The starting design was a nanobody modelled against a YdhG-like domain-containing protein, with CDR1 and CDR2 resting on a patch rich in aromatic residues. All structures and outcomes here were computed, and none was measured.

Target: MAQQFDSVDEYIAQFPAEVQDVLQEVRRRCREAVPDSGEMISYGIPTVTLGGKYVVYFAGWAHHISVYPVPSGDDAFQSDIAPFRTGKGTLKFPLGKPVPYGLIGRTAALLAAERRAR

Starting nanobody: EVQLLESGGGEVQPGGSLRLSCAASGFTFFFATMSWYRQAPGKQREWVSTINPDEDTYYAESVKGRFTISRDNAKNTLYLQMSSLRAEDTAVYYCAKAKGAFLPFYSGESEYDYWGQGTLVTVKP

Modelled complex:
Amino acid sequence: MAQQFDSVDEYIAQFPAEVQDVLQEVRRRCREAVPDSGEMISYGIPTVTLGGKYVVYFAGWAHHISVYPVPSGDDAFQSDIAPFRTGKGTLKFPLGKPVPYGLIGRTAALLAAERRAR
Amino acid sequence: EVQLLESGGGEVQPGGSLRLSCAASGFTFFFATMSWYRQAPGKQREWVSTINPDEDTYYAESVKGRFTISRDNAKNTLYLQMSSLRAEDTAVYYCAKAKGAFLPFYSGESEYDYWGQGTLVTVKP
């Protein structure tokens, strides 16, 4: 049964222990990349915020985790995310392979910069 | 208000193809898990296919290899491409929106909070 979650910790607690560890590290890297960030649940998934506005969403799935949306970036960044890009708005990271936490942090930092420029 | 408006139903010969559409409004389509259900005359409504926000797709065994679910997030539209149609595919087809974005699992109708009016597909004998 689907449930609305009151916190990111509550959301993460529903996953197997190995997936929880991955989601906590994604959460940590995103929060570190966005100084003065907050967090909430939006659309049923974890959301890192800045000034009450969304910066980055992340979610766990059966066989991957996802990060939304995809920021603009230089050619090097776009090349680095290309293997993980699904459509125009999703980065998908398989749980059966090492998750590139550094790239996820870079993604969050770029999204924060875009939020601040608004 | 949430609206789901199906279209594309009609009559086809066995072996034919149809593409169903479901125009969605009143919610953020990008983050929604969406499904097709169908109901044949005199039968319970049955799950056909699901697509999640990450475009992972799932199919009932009876339609695997013949039906393809897809979405166009720019147009807020869900699709079902049906091919190799058979008489047993005759049904009213419904578009449904799941209550939230969560791990995929096969679930009953209680996991869906909004339904379209349905579009009739008739495969001639």

Numbering runs sequentially along each chain rather than following an antibody scheme. In CDR1, T28 hydrogen-bonded to target Y43, F30 lay against target Y68 and G89, and F31 sat among target Y43, I45, Y57 and Y68. In CDR2, N52 and P53 leaned on target W61, D54 hydrogen-bonded to target W61, H64, S66 and Y68, and D56 formed a salt bridge with target K92. Each design below was made from the best one so far, called the parent.

## Design 1: T28V/N52W/S110V

T28V/N52W/S110V scored below the parent. Valine removed the hydroxyl that had bonded to target Y43, and tryptophan added bulk beside target W61, while binder S110 had held no steady contact. The variant could not be placed reliably, and no single mutation could be blamed.

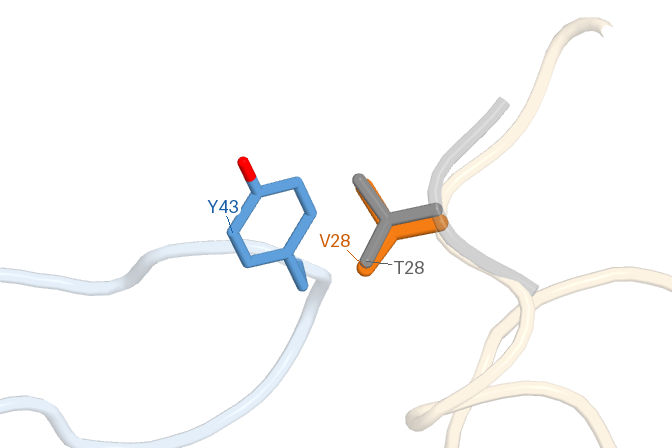
T28V beside target Y43, with the old side chain gray, the new one orange and target residues blue. Throughout, dashed lines are the polar contacts of just the one model drawn; a bond that most other predictions lack is treated as absent in the text.

## Design 2: P104I

P104I left the modelled interaction essentially unchanged. This CDR3 proline had no consistent partner, and isoleucine only grazed target M1, so the added hydrophobic surface probably had little to cover. Proline was retained.

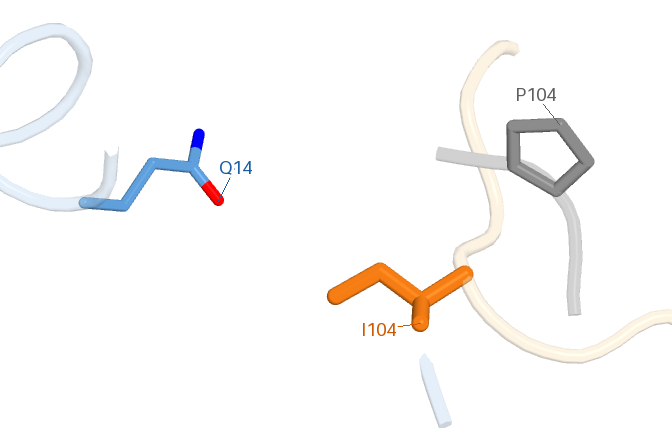
P104I near target Q14, with the old binder laid onto the new pose.

## Design 3: D56L

With D56L, the nanobody was predicted to bind more weakly. Leucine cannot replace the aspartate's salt bridge to target K92, which was the likely cost, although no dependable pose emerged to confirm it.

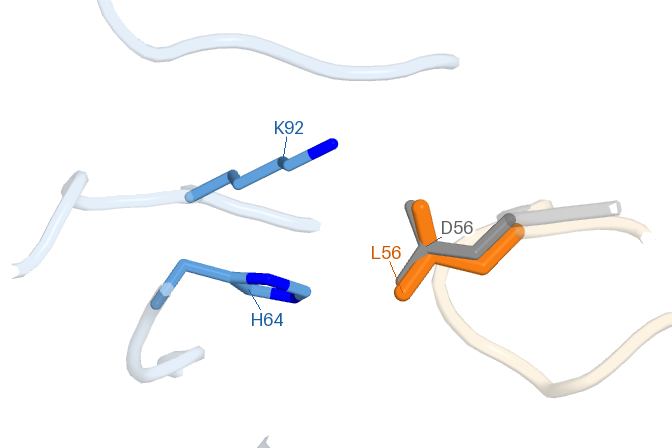
D56L with target H64 and K92.

## Design 4: N52W/D54Y/F102I

The predicted effect of N52W/D54Y/F102I was negative. Two large rings replaced small polar CDR2 residues beside target W61, removing a carboxylate that had anchored a hydrogen-bond network. Binder F102 had only brushed that tryptophan. Crowding in CDR2 was plausible, but the pose was uncertain and the mutations came together.

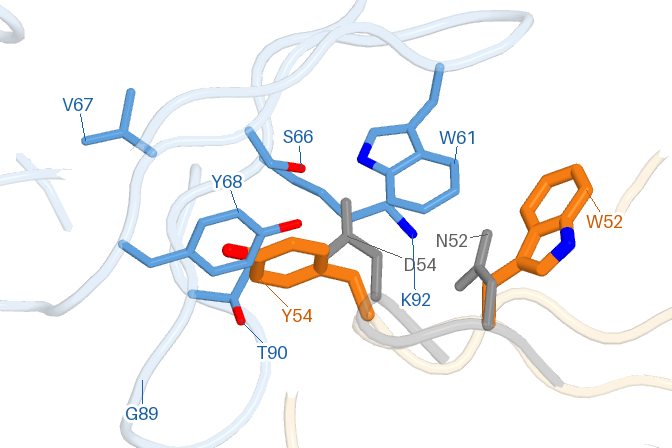
D54Y and N52W near target W61, S66, Y68 and K92, with the variant laid onto the parent's pose.

## Design 5: F31I

F31I made the modelled interaction much stronger, and this design became the parent. Isoleucine touched the same target residues as phenylalanine (Y43, I45, Y57 and Y68), but the nanobody shifted. Binder T28 now bonded to target Y43 through its backbone, binder F30 left target Y68 and G89, and both gained contact with target Y54. The compact, beta-branched side chain may have let CDR1 settle more snugly.

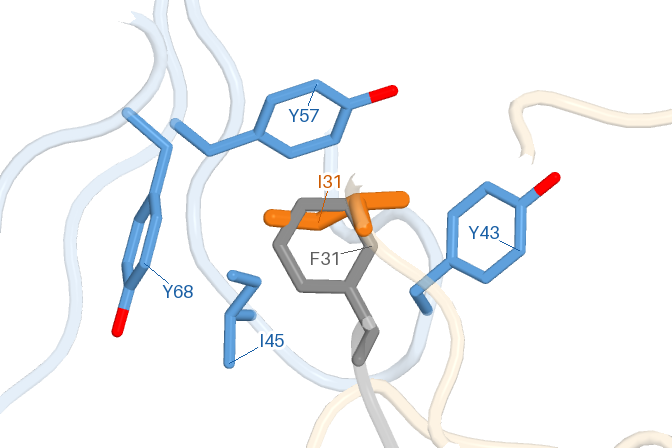
F31I among target Y43, I45, Y57 and Y68.

## Design 6: D54Y

D54Y alone scored far below the new parent. In the shifted pose, the aspartate had hydrogen-bonded to target Y68 and T90 and paired with target K92. The tyrosine variant had no convincing placement, which suggested that this polar site suited a small, negatively charged group.

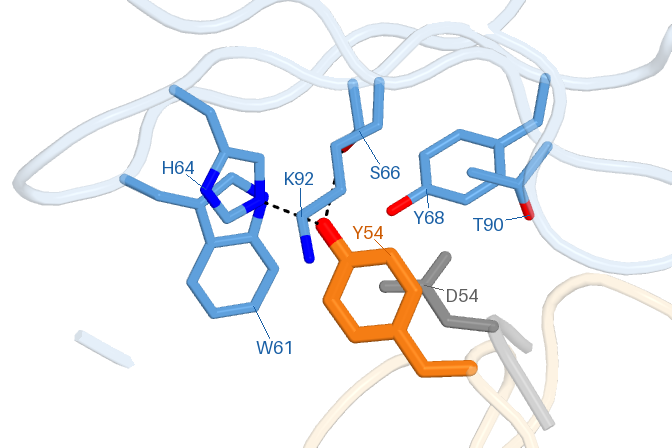
D54Y with target W61, H64, S66, Y68, T90 and K92.

## Design 7: T28F/F30L/P53F

T28F/F30L/P53F was predicted to bind far more weakly. The threonine had contacted target Y43 and Y54, the phenylalanine target Y54, Y57 and P69, and the proline target Y68. Reshaping them all may have spoiled the fit despite the hydrophobic replacements, but there was no trustworthy pose to inspect.

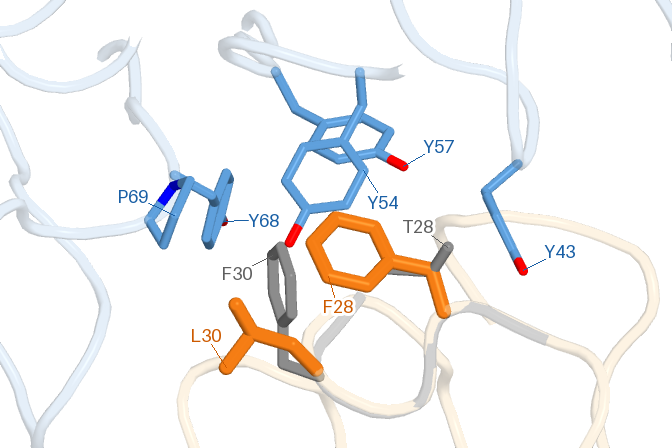
T28F and F30L near target Y43, Y54, Y57 and P69, with the variant laid onto the parent's pose.

## Design 8: A101F

A101F had a large negative predicted effect. In CDR3, alanine had touched target I45 and made a backbone-to-backbone hydrogen bond with target Y43. Phenylalanine kept both and also reached target G44, A59, W61 and Y68. Nearby contacts rearranged, with binder A32, D54 and F102 losing target Y43, T90 and W61, respectively. The ring may have displaced its neighbours, though with gains alongside the losses, the contacts did not clearly explain the drop.

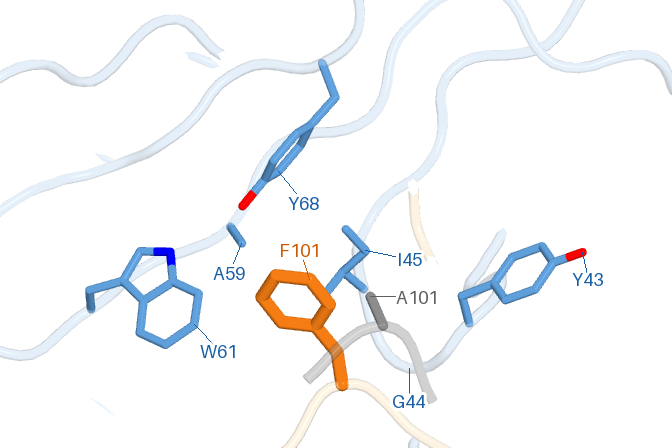
A101F with target Y43, G44, I45, A59, W61 and Y68.

## Design 9: I31L/G100P/F102Y

The modelled interaction became much weaker with I31L/G100P/F102Y. Leucine altered the CDR1 hydrophobic contact, proline restricted the backbone where glycine had skimmed target Y43, and tyrosine added a hydroxyl to a ring that had rested on target W61 and Y68. No reliable pose resulted, and any of these could have contributed.

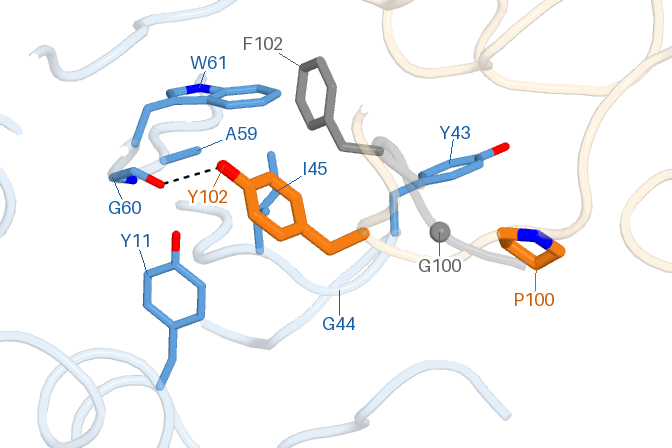
F102Y and G100P near target Y11, Y43, G44, I45 and W61.

## Design 10: I31L

I31L by itself also scored far below the parent, so it could have accounted for the previous result. Isoleucine had nestled among target Y43, I45, Y57 and Y68, whereas the leucine variant found no settled position. The two are the same size but branch at different carbons, pointing to shape as the deciding feature.

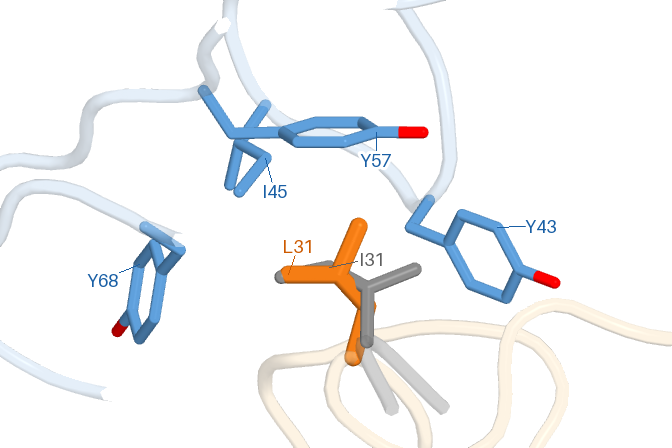
I31L among target Y43, I45, Y57 and Y68.

## Design 11: I31W/P53S/D54T

For I31W/P53S/D54T, the predicted effect was strongly negative. Tryptophan greatly enlarged the CDR1 side chain, serine replaced the proline against target Y68, and threonine removed a charge paired with target K92. Each was a plausible liability, but the pose was unresolved and their effects could not be separated.

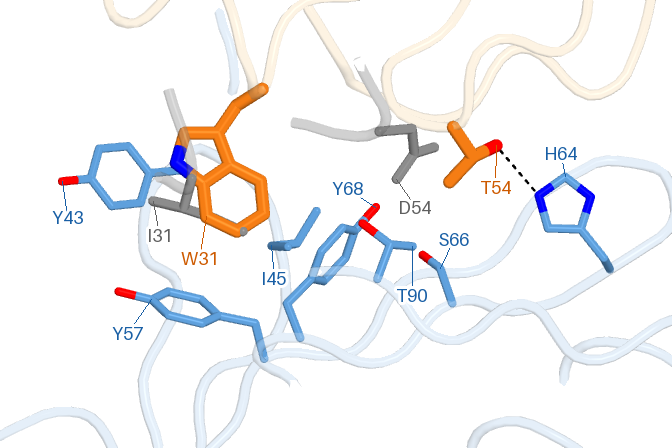
D54T and I31W with target Y43, I45, Y57, S66, Y68 and T90.

## Design 12: F102D

F102D weakened the modelled interaction sharply. Phenylalanine had lain against target W61 and Y68, and aspartate kept only the first contact. Elsewhere, binder A32 lost target Y43, and binder D54 traded its bond to target T90 for one to target H64. A short, charged side chain probably paid to shed water here without finding a polar partner.

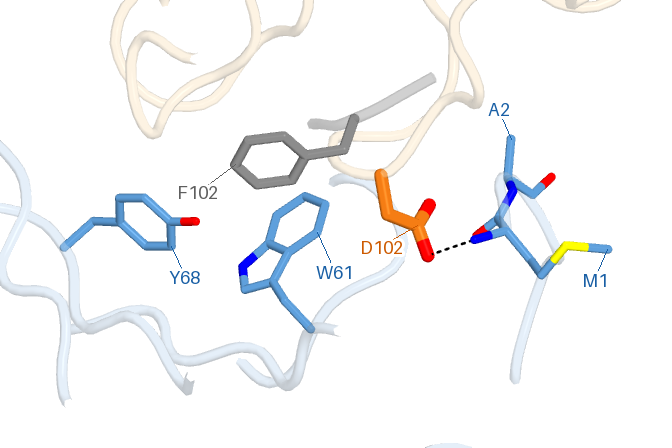
F102D with target M1, A2, W61 and Y68.

## Design 13: F102Q

The F102Q design was predicted to bind more tightly and became the parent, with F31I retained. Glutamine lay against target I45 and W61 while hydrogen-bonding to target Y11 and the backbone of target G60. Binder N52 and D54 also regained target W61. Longer than aspartate and uncharged, glutamine apparently combined packing with bonds that phenylalanine could not offer. The links from binder A32 to target Y43 and from binder D54 to target T90 vanished here too, so those losses alone were unlikely to explain the earlier drops.

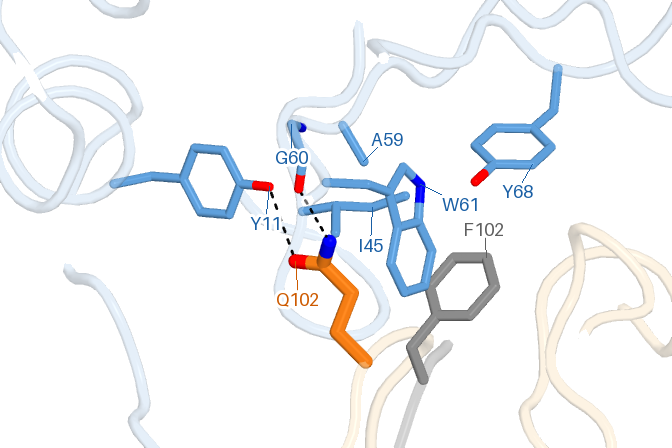
F102Q with target Y11, I45, G60 and W61.

## Design 14: G100N/F105D/G108D

G100N/F105D/G108D scored above the parent, and all three mutations were carried forward. Where glycine had hardly reached target Y43, asparagine rested on target Y43 and G44 and hydrogen-bonded to the backbone of target Q3. Neither aspartate made a lasting target contact. G100N offered the most visible explanation, but it was never tested alone, and the aspartates might have acted through charge or loop shape.

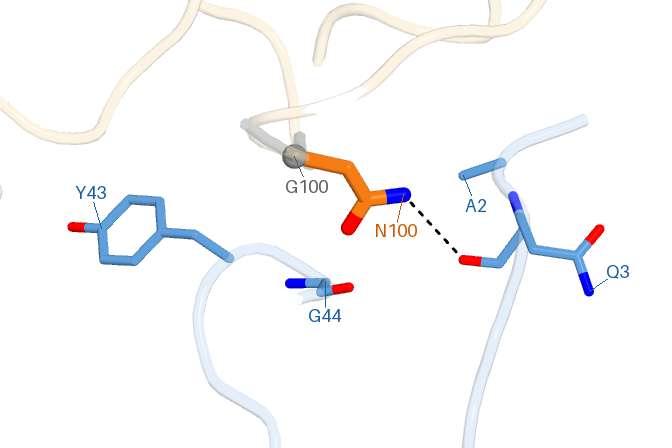
G100N with target A2, Q3, Y43 and G44.

## Design 15: F30Y/P53L/K97L

F30Y/P53L/K97L gave a weaker modelled interaction and was not kept. Tyrosine lost the phenylalanine's contact with target Y54, binder L53 added target W61 to the proline's contacts, and binder L97 lost the lysine's faint touch on target Y43. Binder T28 also moved from target Y54 to Y57, and binder N100 stopped packing against target Y43 and G44. These losses may have outweighed the gains, though no mutation was isolated.

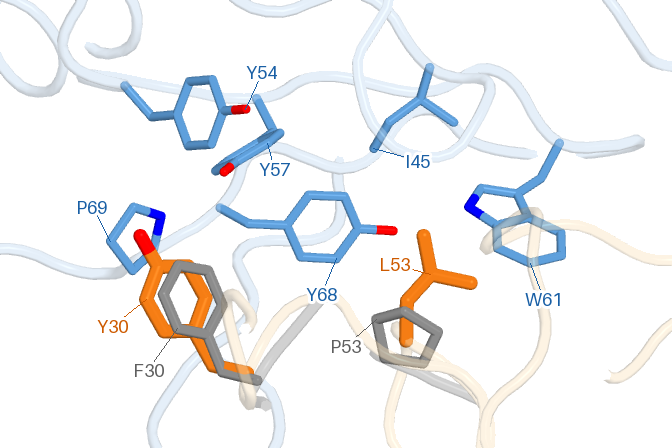
F30Y and P53L with target Y54, Y57, W61, Y68 and P69.

## The best design and what the predictions favored

Design 14 was the best overall. It carried F31I/G100N/F102Q/F105D/G108D, had a confidently modelled interface, and was predicted to bind far more tightly than the start.

Final nanobody: EVQLLESGGGEVQPGGSLRLSCAASGFTFFIATMSWYRQAPGKQREWVSTINPDEDTYYAESVKGRFTISRDNAKNTLYLQMSSLRAEDTAVYYCAKAKNAQLPDYSDESEYDYWGQGTLVTVKP

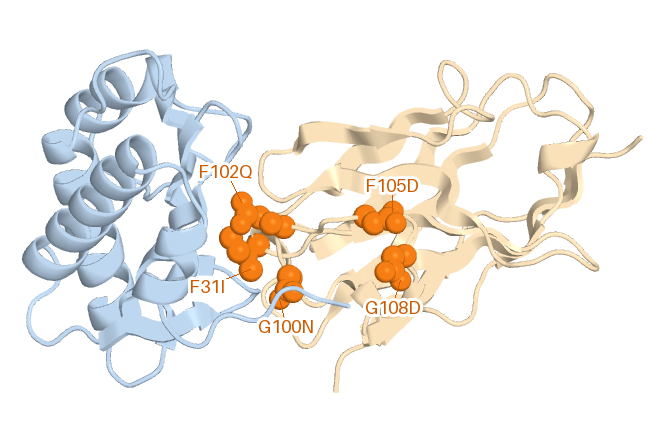
The final complex, with the target pale blue, the binder pale orange and side chains that differ from the start as orange spheres.

In CDR1, the predictions favored isoleucine at position 31 against target Y43, I45, Y57 and Y68, with binder T28 and F30 covering target Y54. In CDR2, they favored aspartates at 54 and 56, the first bonding to target W61, H64, S66 and Y68 and the second pairing with target K92. In CDR3, they favored a small alanine at 101 and a neutral glutamine at 102 reaching target Y11 and G60. Asparagine at 100 was supported only together with aspartates at 105 and 108.

The predictions disfavored leucine at binder position 31 or 56, tyrosine at 54, phenylalanine at 101 and aspartate at 102. Every design that put an aromatic ring in place of a smaller interface residue scored lower, though most carried other mutations too. Aromatic as this target surface was, the models preferred closely fitting shapes and well-placed polar groups to added bulk.